Substitutions in a nanobody designed against an XRE family transcriptional regulator

The target is an XRE family transcriptional regulator from Bacillales, with the sequence: MGVNYLLKVRLKEILESKPEYTQKRLAQETGIQPTTIAEIANNMRTTFNRSHLTKIAKVLQITDMNELFKLDEDE

The starting nanobody, numbered sequentially and not by an antibody scheme, is: QVQLVESGGGSVQPGGSLRLSCVVSGYTSDIDLMGWFRQVPGKGLEWVSGIIPVFGATYYADSVKGRFTISQDNAKNTVYLQMNSLKPEDTAMYYCAADREIPTNLGDMSYWGKGTQVTVSS

Structure prediction before any mutation:
């Protein structure tokens, strides 16, 4: 049996660790739609856009992208 | 069109090591996800490891963590899988796979190699 693995982001956790940042502020600074930011933060998407992730990482000053991603097993 | 060619498979005793290579050719500039999968005859395909080249982010199935290492050499368009402390249960056909997107389900890859056999036995 193959176990499917899901790639997720820790964006919600990261924003909680940065009191100066909200999802709204992140959307404004990245130019990404607020609904898209919310979907990314809640891991609701089926693919990630490289450009979105790059912009988010730059704004949040994330230099180690392994801090942004986590791997879950699909139930 | 993207083509993937695996190499480095072979037979090894338990505890041994092998390094698999996956050479990517064709229109490679847009590859955003690469990974290794394996299949034991008569069983389903199992994801082993993945890398997001632009970010250098690497991921491993629990069954191989600490023993396998995925890496890349962008100058050679090559992804490697270093397999250490091999066990008989690692015996499988190993496939390289790639995608131009970053799917959240790591099994949803668009391009596949033909595979290279790894056999771990006494």
């Amino acid at each position: 049996m193959g176990v499917n693995y899901l790639l997720k982001v820790r964006l919600k956790e990261i924003l909680e660790s940065k009191p100066e940042y909200t999802q709204k502020r992140l959307a404004q600074e990245t130019g990404i739609q607020p609904t898209t930011i919310a979907e990314i933060a809640n891991n609701m998407r089926t693919t990630f856009n490289r450009s979105h992730l790059t912009k988010i990482a730059k704004v949040l000053q994330i230099t180690d992208m392994n801090e942004l991603f986590k791997l879950d097993e699909d139930e | 069109q993207v083509q993937l060619v695996e190499s480095g498979g072979g037979s090894v005793q338990p505890g041994g090591s092998l390094r698999l290579s996956c050479v990517v050719s064709g229109y490679t500039s847009d590859i955003d996800l690469m990974g290794w999968f394996r299949q034991v005859p008569g069983k389903g395909l199992e994801w082993v490891s993945g890398i997001i080249p632009v970010f250098g982010a690497t991921y491993y199935a629990d069954s191989v963590k600490g023993r396998f290492t995925i890496s890349q050499d962008n100058a050679k368009n090559t992804v490697y899988l270093q397999m250490n402390s091999l066990k008989p249960e690692d015996t499988a056909m190993y496939y390289c796979a790639a995608d131009r997107e970053i799917p959240t389900n790591l099994g949803d890859m668009s391009y596949w190699g033909k595979g290279t056999q790894v056999t771990v036995s006494s």

Every structure and every effect on binding described here comes from a computational prediction, and none has been measured.

The first mutant combines D32->E in CDR1 with L106->V in CDR3 and is predicted to bind worse than the starting nanobody, which remains the working design. Binder D32 originally forms a salt bridge with target R50, while binder L106 pairs its backbone with target Y5 and rests against Y5 and L71. The mutant cannot be placed reliably on the target, so either the longer acid or the shorter hydrophobic side chain could be responsible.

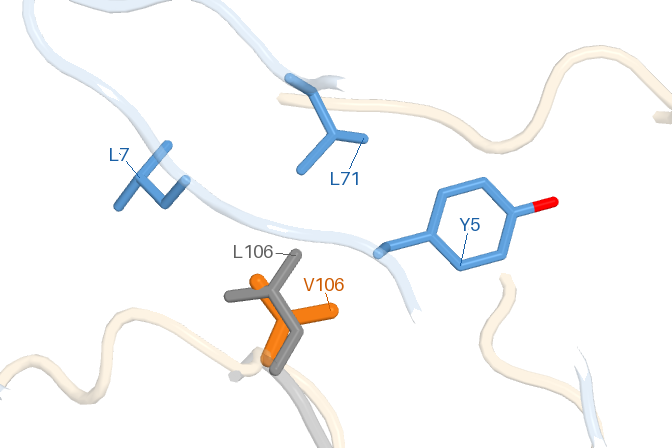
L106->V is shown with target Y5, L7 and L71, with the old side chain in gray, the new one in orange and target residues in blue. In every panel, a dashed line is a polar contact in that particular model; the text follows the consensus of the predictions, so the two can differ.

V54->K in CDR2 gives a large predicted loss. The binder's valine lies against target R50, and the lysine mutant has no dependable binding geometry. Repulsion between two positive side chains is a plausible cause.

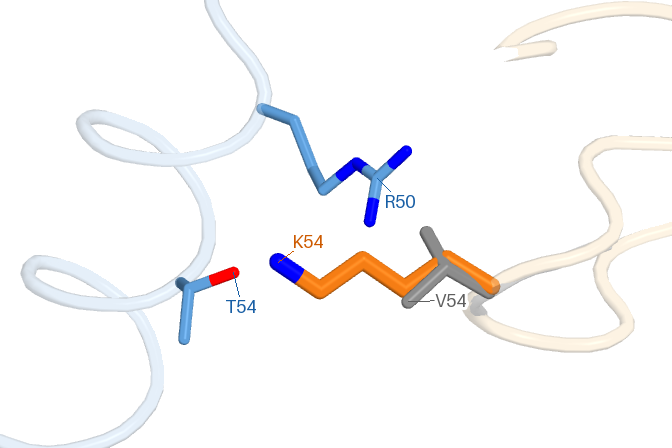
V54->K is overlaid on the earlier design's pose beside target R50 and T54.

The pair A57->T and L106->F is strongly disfavored by the calculation. Binder A57 only grazes target N66 and F69, whereas L106 sits against target Y5 and L71. With no trustworthy model of the new complex, the loss cannot be assigned to either substitution.

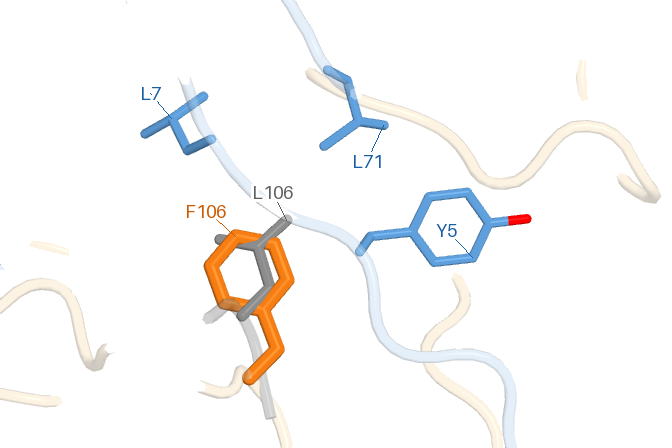
L106->F is overlaid on the earlier design's pose near target Y5, L7 and L71.

Combining I31->F with I52->R also yields a much poorer predicted binder. Binder I31 has only marginal contact with target R50, but I52 lies against the ring of target F69. A charged arginine may suit that nonpolar contact badly, although the mutant's placement is uncertain and the substitutions are not separated.

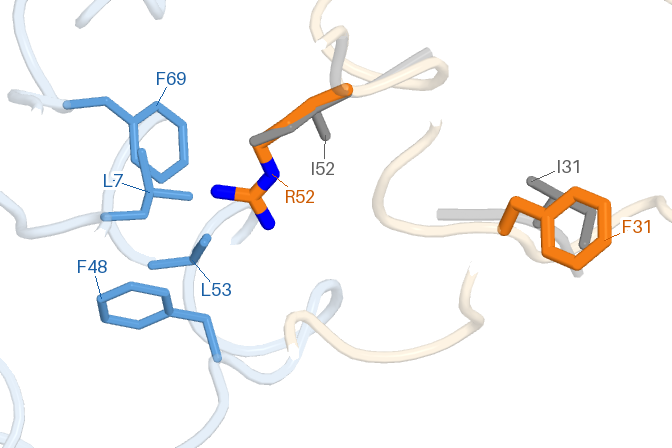
I52->R and I31->F are overlaid on the earlier design's pose with target L7, F48, L53 and F69.

F55->W leaves predicted binding about the same and is not retained. Binder F55 occupies a hydrophobic patch formed by target L53, M65 and F69. Tryptophan keeps these contacts, reaches target R50 and hydrogen-bonds to target T54, but the backbone hydrogen bond between binder T58 and target N66 disappears. The gains and the loss may offset each other.

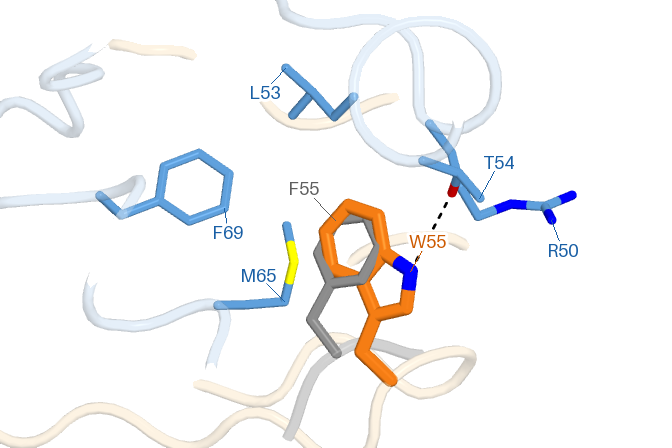
F55->W is shown among target R50, L53, T54, M65 and F69.

T104->V together with L106->F is likewise neutral in the calculation, and the working design is unchanged. Binder V104 preserves the backbone hydrogen bonds with target L7 and T46, gives up the threonine's side-chain bond to the T46 backbone, and adds contact with target L6. Binder F106 keeps its backbone bond to target Y5 and its contact with L71, while its side chain shifts from Y5 to L7. The bond from binder T58 to target N66 is again lost. Since phenylalanine is tolerated here, the earlier loss with A57->T probably involves that threonine.

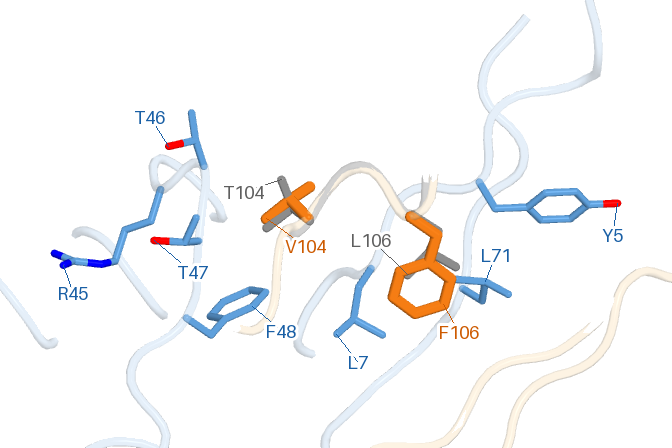
T104->V and L106->F are shown with target Y5, L7, T46, F48 and L71.

S29->A makes no appreciable difference to predicted binding and is set aside. Binder S29 only brushes target R50, and alanine makes no consistent contact, as expected for a peripheral position.

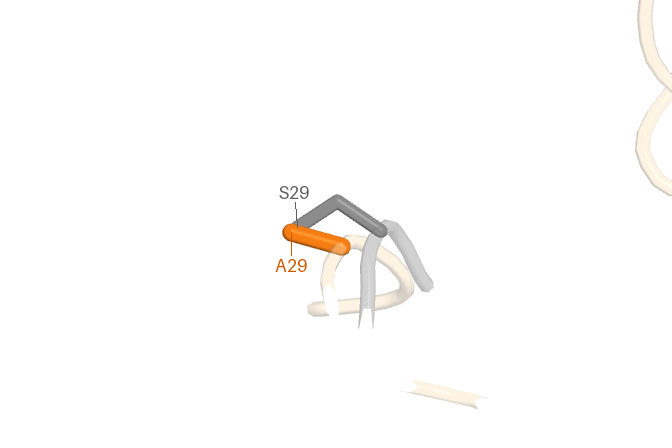
S29->A is shown with no target residue close enough to be drawn.

A57->V produces a predicted gain and enters the working design. Where the binder's alanine scarcely reached target N66 and F69, valine settles against target M65. The added hydrophobic contact seems to outweigh the loss of the backbone bond between binder T58 and target N66. Threonine has a similar shape but carries a hydroxyl, so its earlier result hints that nonpolar character matters here.

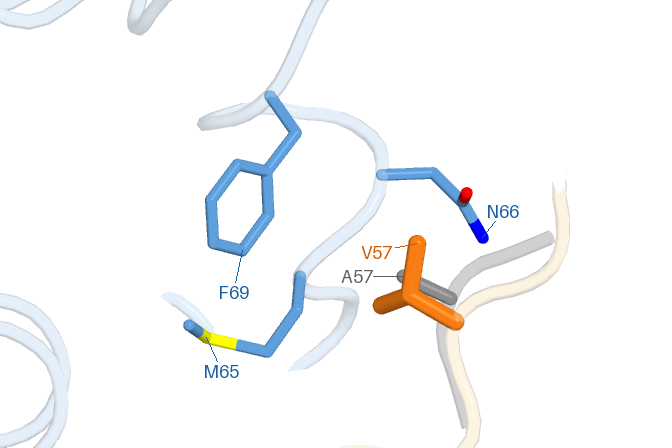
A57->V is shown beside target M65, N66 and F69.

P103->V in CDR3 is favored by the calculation and is also carried forward. Both residues make only glancing contact with target L7, T46 and T47. Elsewhere, binder V57 gains contact with target N66, and binder L106 loses contact with target L71. These changes do not clearly explain the gain, though removing proline's constraint may help the neighboring backbone pair with the target.

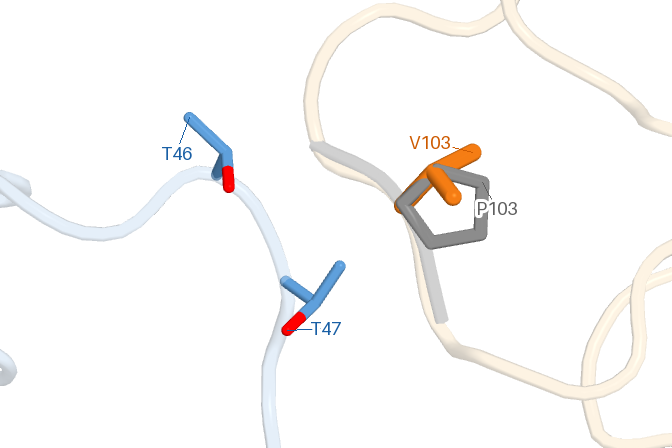
P103->V is shown next to target T46 and T47.

Predicted binding is far weaker for the mutant carrying F55->N, I102->V and V103->A. In the working design, F55 contacts target R50, L53, M65 and F69, while I102 pairs its backbone with target F48 and lies against F48 and R50. All three substitutions remove hydrophobic bulk, which may explain why no reliable complex emerges, but their separate effects are unknown.

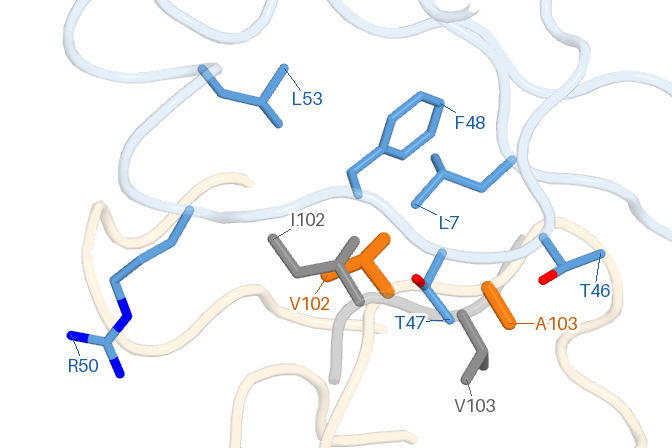
I102->V and V103->A are overlaid on the earlier design's pose near target T46, T47, F48 and R50.

The mutant with Y59->W and T104->V is predicted to bind better and becomes the working design. Binder W59 retains the tyrosine's contacts with target L7 and L71 and also reaches F69. Binder V104 keeps the backbone bonds to target L7 and T46 and gains contact with L6, while losing the hydroxyl bond to T46 and the contact with T47. Fuller coverage of a hydrophobic surface is a reasonable interpretation, but the credit belongs to the pair.

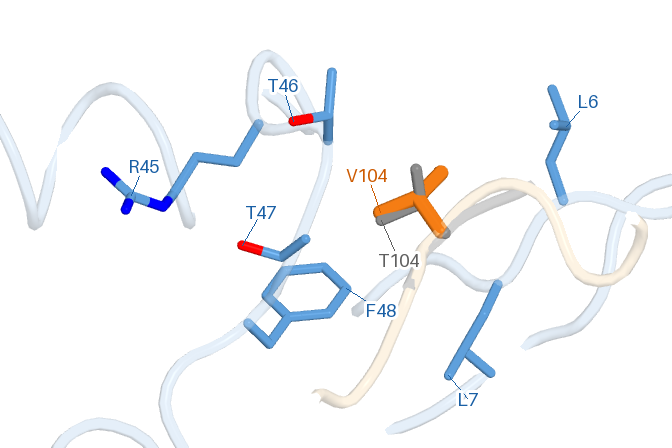
T104->V is shown with target L6, L7, T46, T47 and F48.

I102->L results in a predicted loss. Leucine preserves the backbone bond with target F48 and the contacts with F48 and R50, yet binder N105 and G107 lose their hydrogen bonds to target N4, and binder L106 regains target L71. The local contacts do not explain the result. Isoleucine's branching next to the backbone may help set the shape of CDR3.

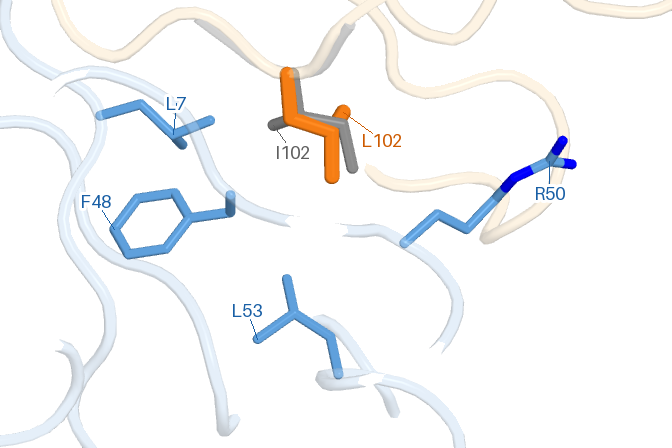
I102->L is shown among target L7, F48, R50 and L53.

V104->F is disfavored by the calculation. The phenylalanine maintains the valine's backbone bonds and its contacts with target L6, T46 and F48, and extends to target K8. Binder L106 gains contact with target L7 and L71, but G107 loses its backbone bond to target N4. The ring may displace the loop, so that additional contacts do not amount to a better fit.

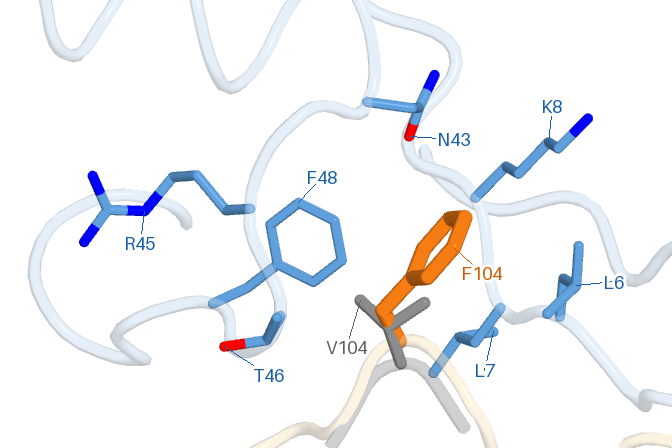
V104->F is shown with target L6, L7, K8, T46 and F48.

Together, I52->F, T58->N and I102->T make a far poorer predicted binder. Beforehand, binder I52 rests on target F69, T58 only skims target N66, and I102 engages target F48 and R50. The new contacts cannot be modelled with confidence. The isoleucine replacements are the likelier causes, since one adds bulk and the other polarity at an established contact.

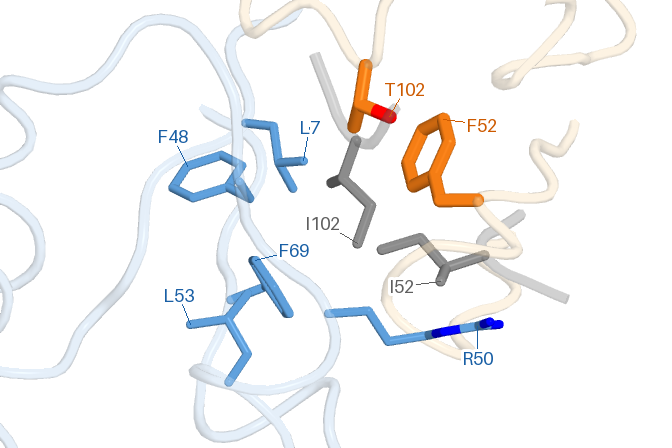
I102->T and I52->F are shown with target F48, R50, L53 and F69.

With V104->N, predicted binding is weaker. Asparagine keeps the backbone pairing and adds a hydrogen bond to the backbone of target R45, but it gives up the valine's contacts with target L6 and F48. Binder I102 also loses target R50, and binder N105 and G107 lose their bonds to target N4. The new polar bond apparently cannot replace the fit of a compact, branched side chain.

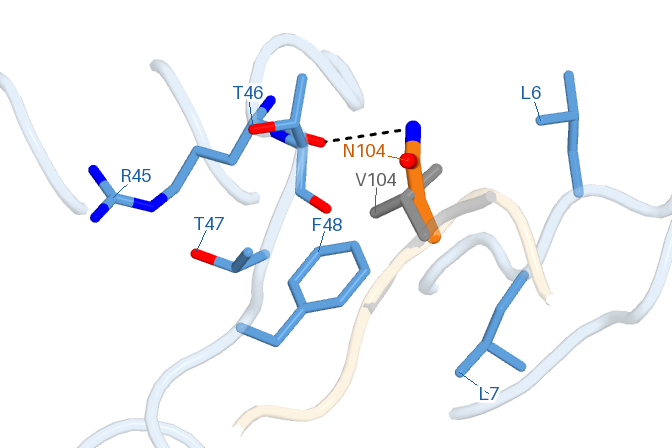
V104->N is shown near target L6, R45, T46 and F48.

D32->R with V103->T causes a large predicted loss. The salt bridge between binder D32 and target R50 gives way to two arginines in close proximity, while binder T103 remains as marginal to the interface as valine was. The binder's hydrogen bonds to target N4 are lost as well. Charge reversal is the most plausible cause, although it is not tested alone.

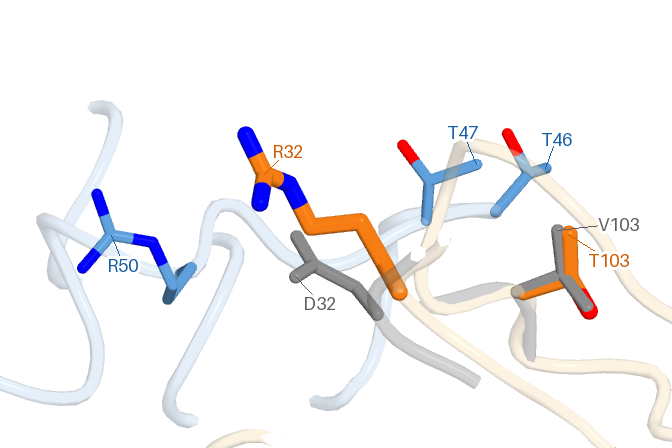
V103->T and D32->R are shown with target T46, T47 and R50.

The calculation favors the combination of V54->A, L106->F and G107->F, and all three join the working design. Binder A54 still contacts target R50. Binder F106 lies against target L7 and L71, in place of the leucine's contact and backbone bond with Y5. Binder F107 only grazes target N4, the hydrogen bonds from binder positions 105 and 107 to N4 disappear, and binder D62 approaches the like-charged target E73. Aromatic contact at position 106 may outweigh these costs, but no substitution is isolated. The result also cautions against attributing earlier losses to the N4 bonds alone.

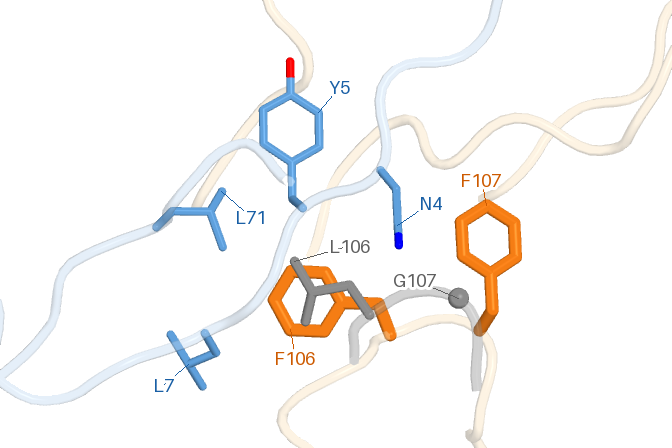
L106->F and G107->F are shown beside target N4, Y5, L7 and L71.

V104->Y is predicted to bind worse than this working design. The backbone bonds with target L7 and T46 persist, but the side chain exchanges contact with target L7 and F48 for L6 and K8. As with phenylalanine, a large ring seems to fit this site less well than valine.

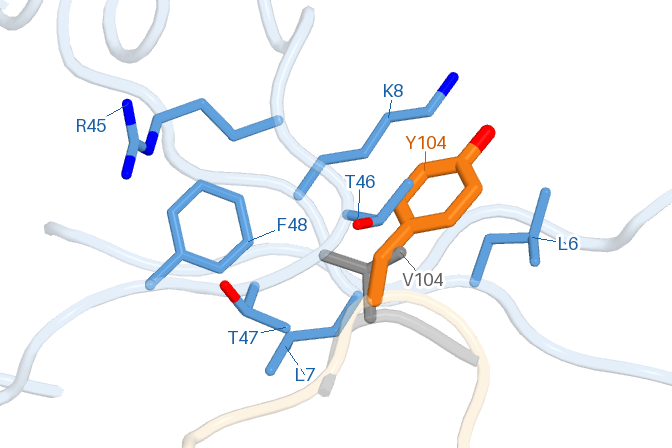
V104->Y is shown with target L6, L7, K8, T46 and F48.

I102->E is strongly disfavored by the calculation. Binder I102 pairs with the backbone of target F48 and lies against F48 and R50, whereas the glutamate mutant finds no reliable placement. Although R50 offers an opposite charge nearby, the position appears to need a hydrophobic side chain.

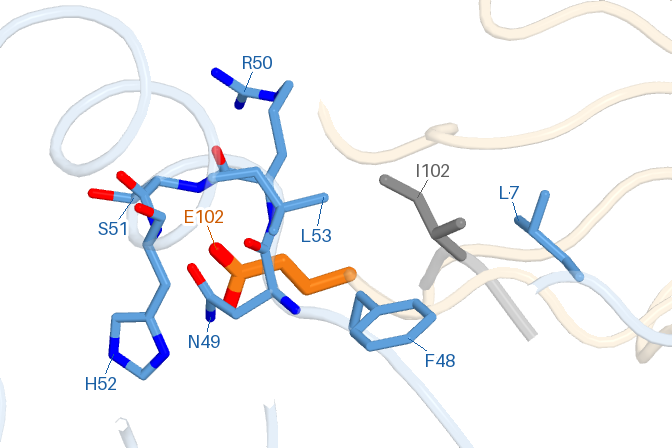
I102->E is overlaid on the earlier design's pose near target L7, F48, R50 and L53.

The best design overall carries V54->A, A57->V, Y59->W, P103->V, T104->V, L106->F and G107->F. It is a far better predicted binder than the starting nanobody, and its interface is modelled with confidence.

Its sequence is: QVQLVESGGGSVQPGGSLRLSCVVSGYTSDIDLMGWFRQVPGKGLEWVSGIIPAFGVTWYADSVKGRFTISQDNAKNTVYLQMNSLKPEDTAMYYCAADREIVVNFFDMSYWGKGTQVTVSS

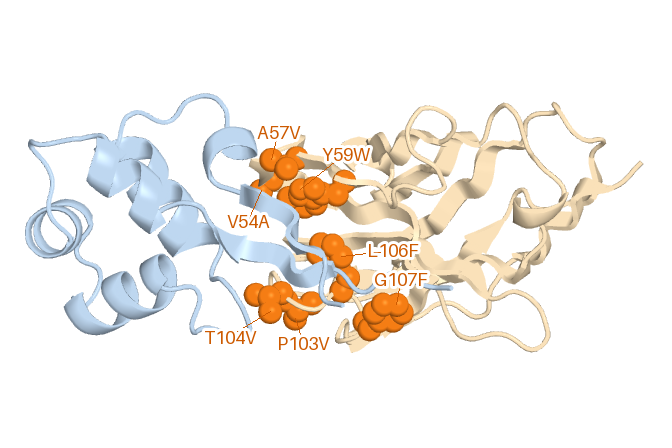
The whole final complex is shown with the target in pale blue, the binder in pale orange and the side chains that differ from the start as orange spheres.

The predictions favor a binder whose CDR3 pairs with the target's backbone, through binder position 102 to target F48 and position 104 to target L7 and T46. Isoleucine is preferred at 102, even over leucine, and valine at 104 is preferred over asparagine or an aromatic ring. Between them, valine does better than proline at 103 despite making little contact.

The target's hydrophobic surface, comprising L7, L53, M65, F69 and L71, is best covered in these models by nonpolar binder residues: isoleucine at 52, an aromatic at 55, valine at 57, and tryptophan at 59 and phenylalanine at 106, the last two supported only in combinations. Target R50 is matched by acidic partners, with binder D30 and D32 both forming salt bridges to it in the final model. The predictions argue against positive charge at binder positions 32, 52 and 54, polar or charged residues at 102, and extra bulk at 104. Peripheral hydrogen bonds to target N4 and N66, by contrast, can be given up while predicted binding improves.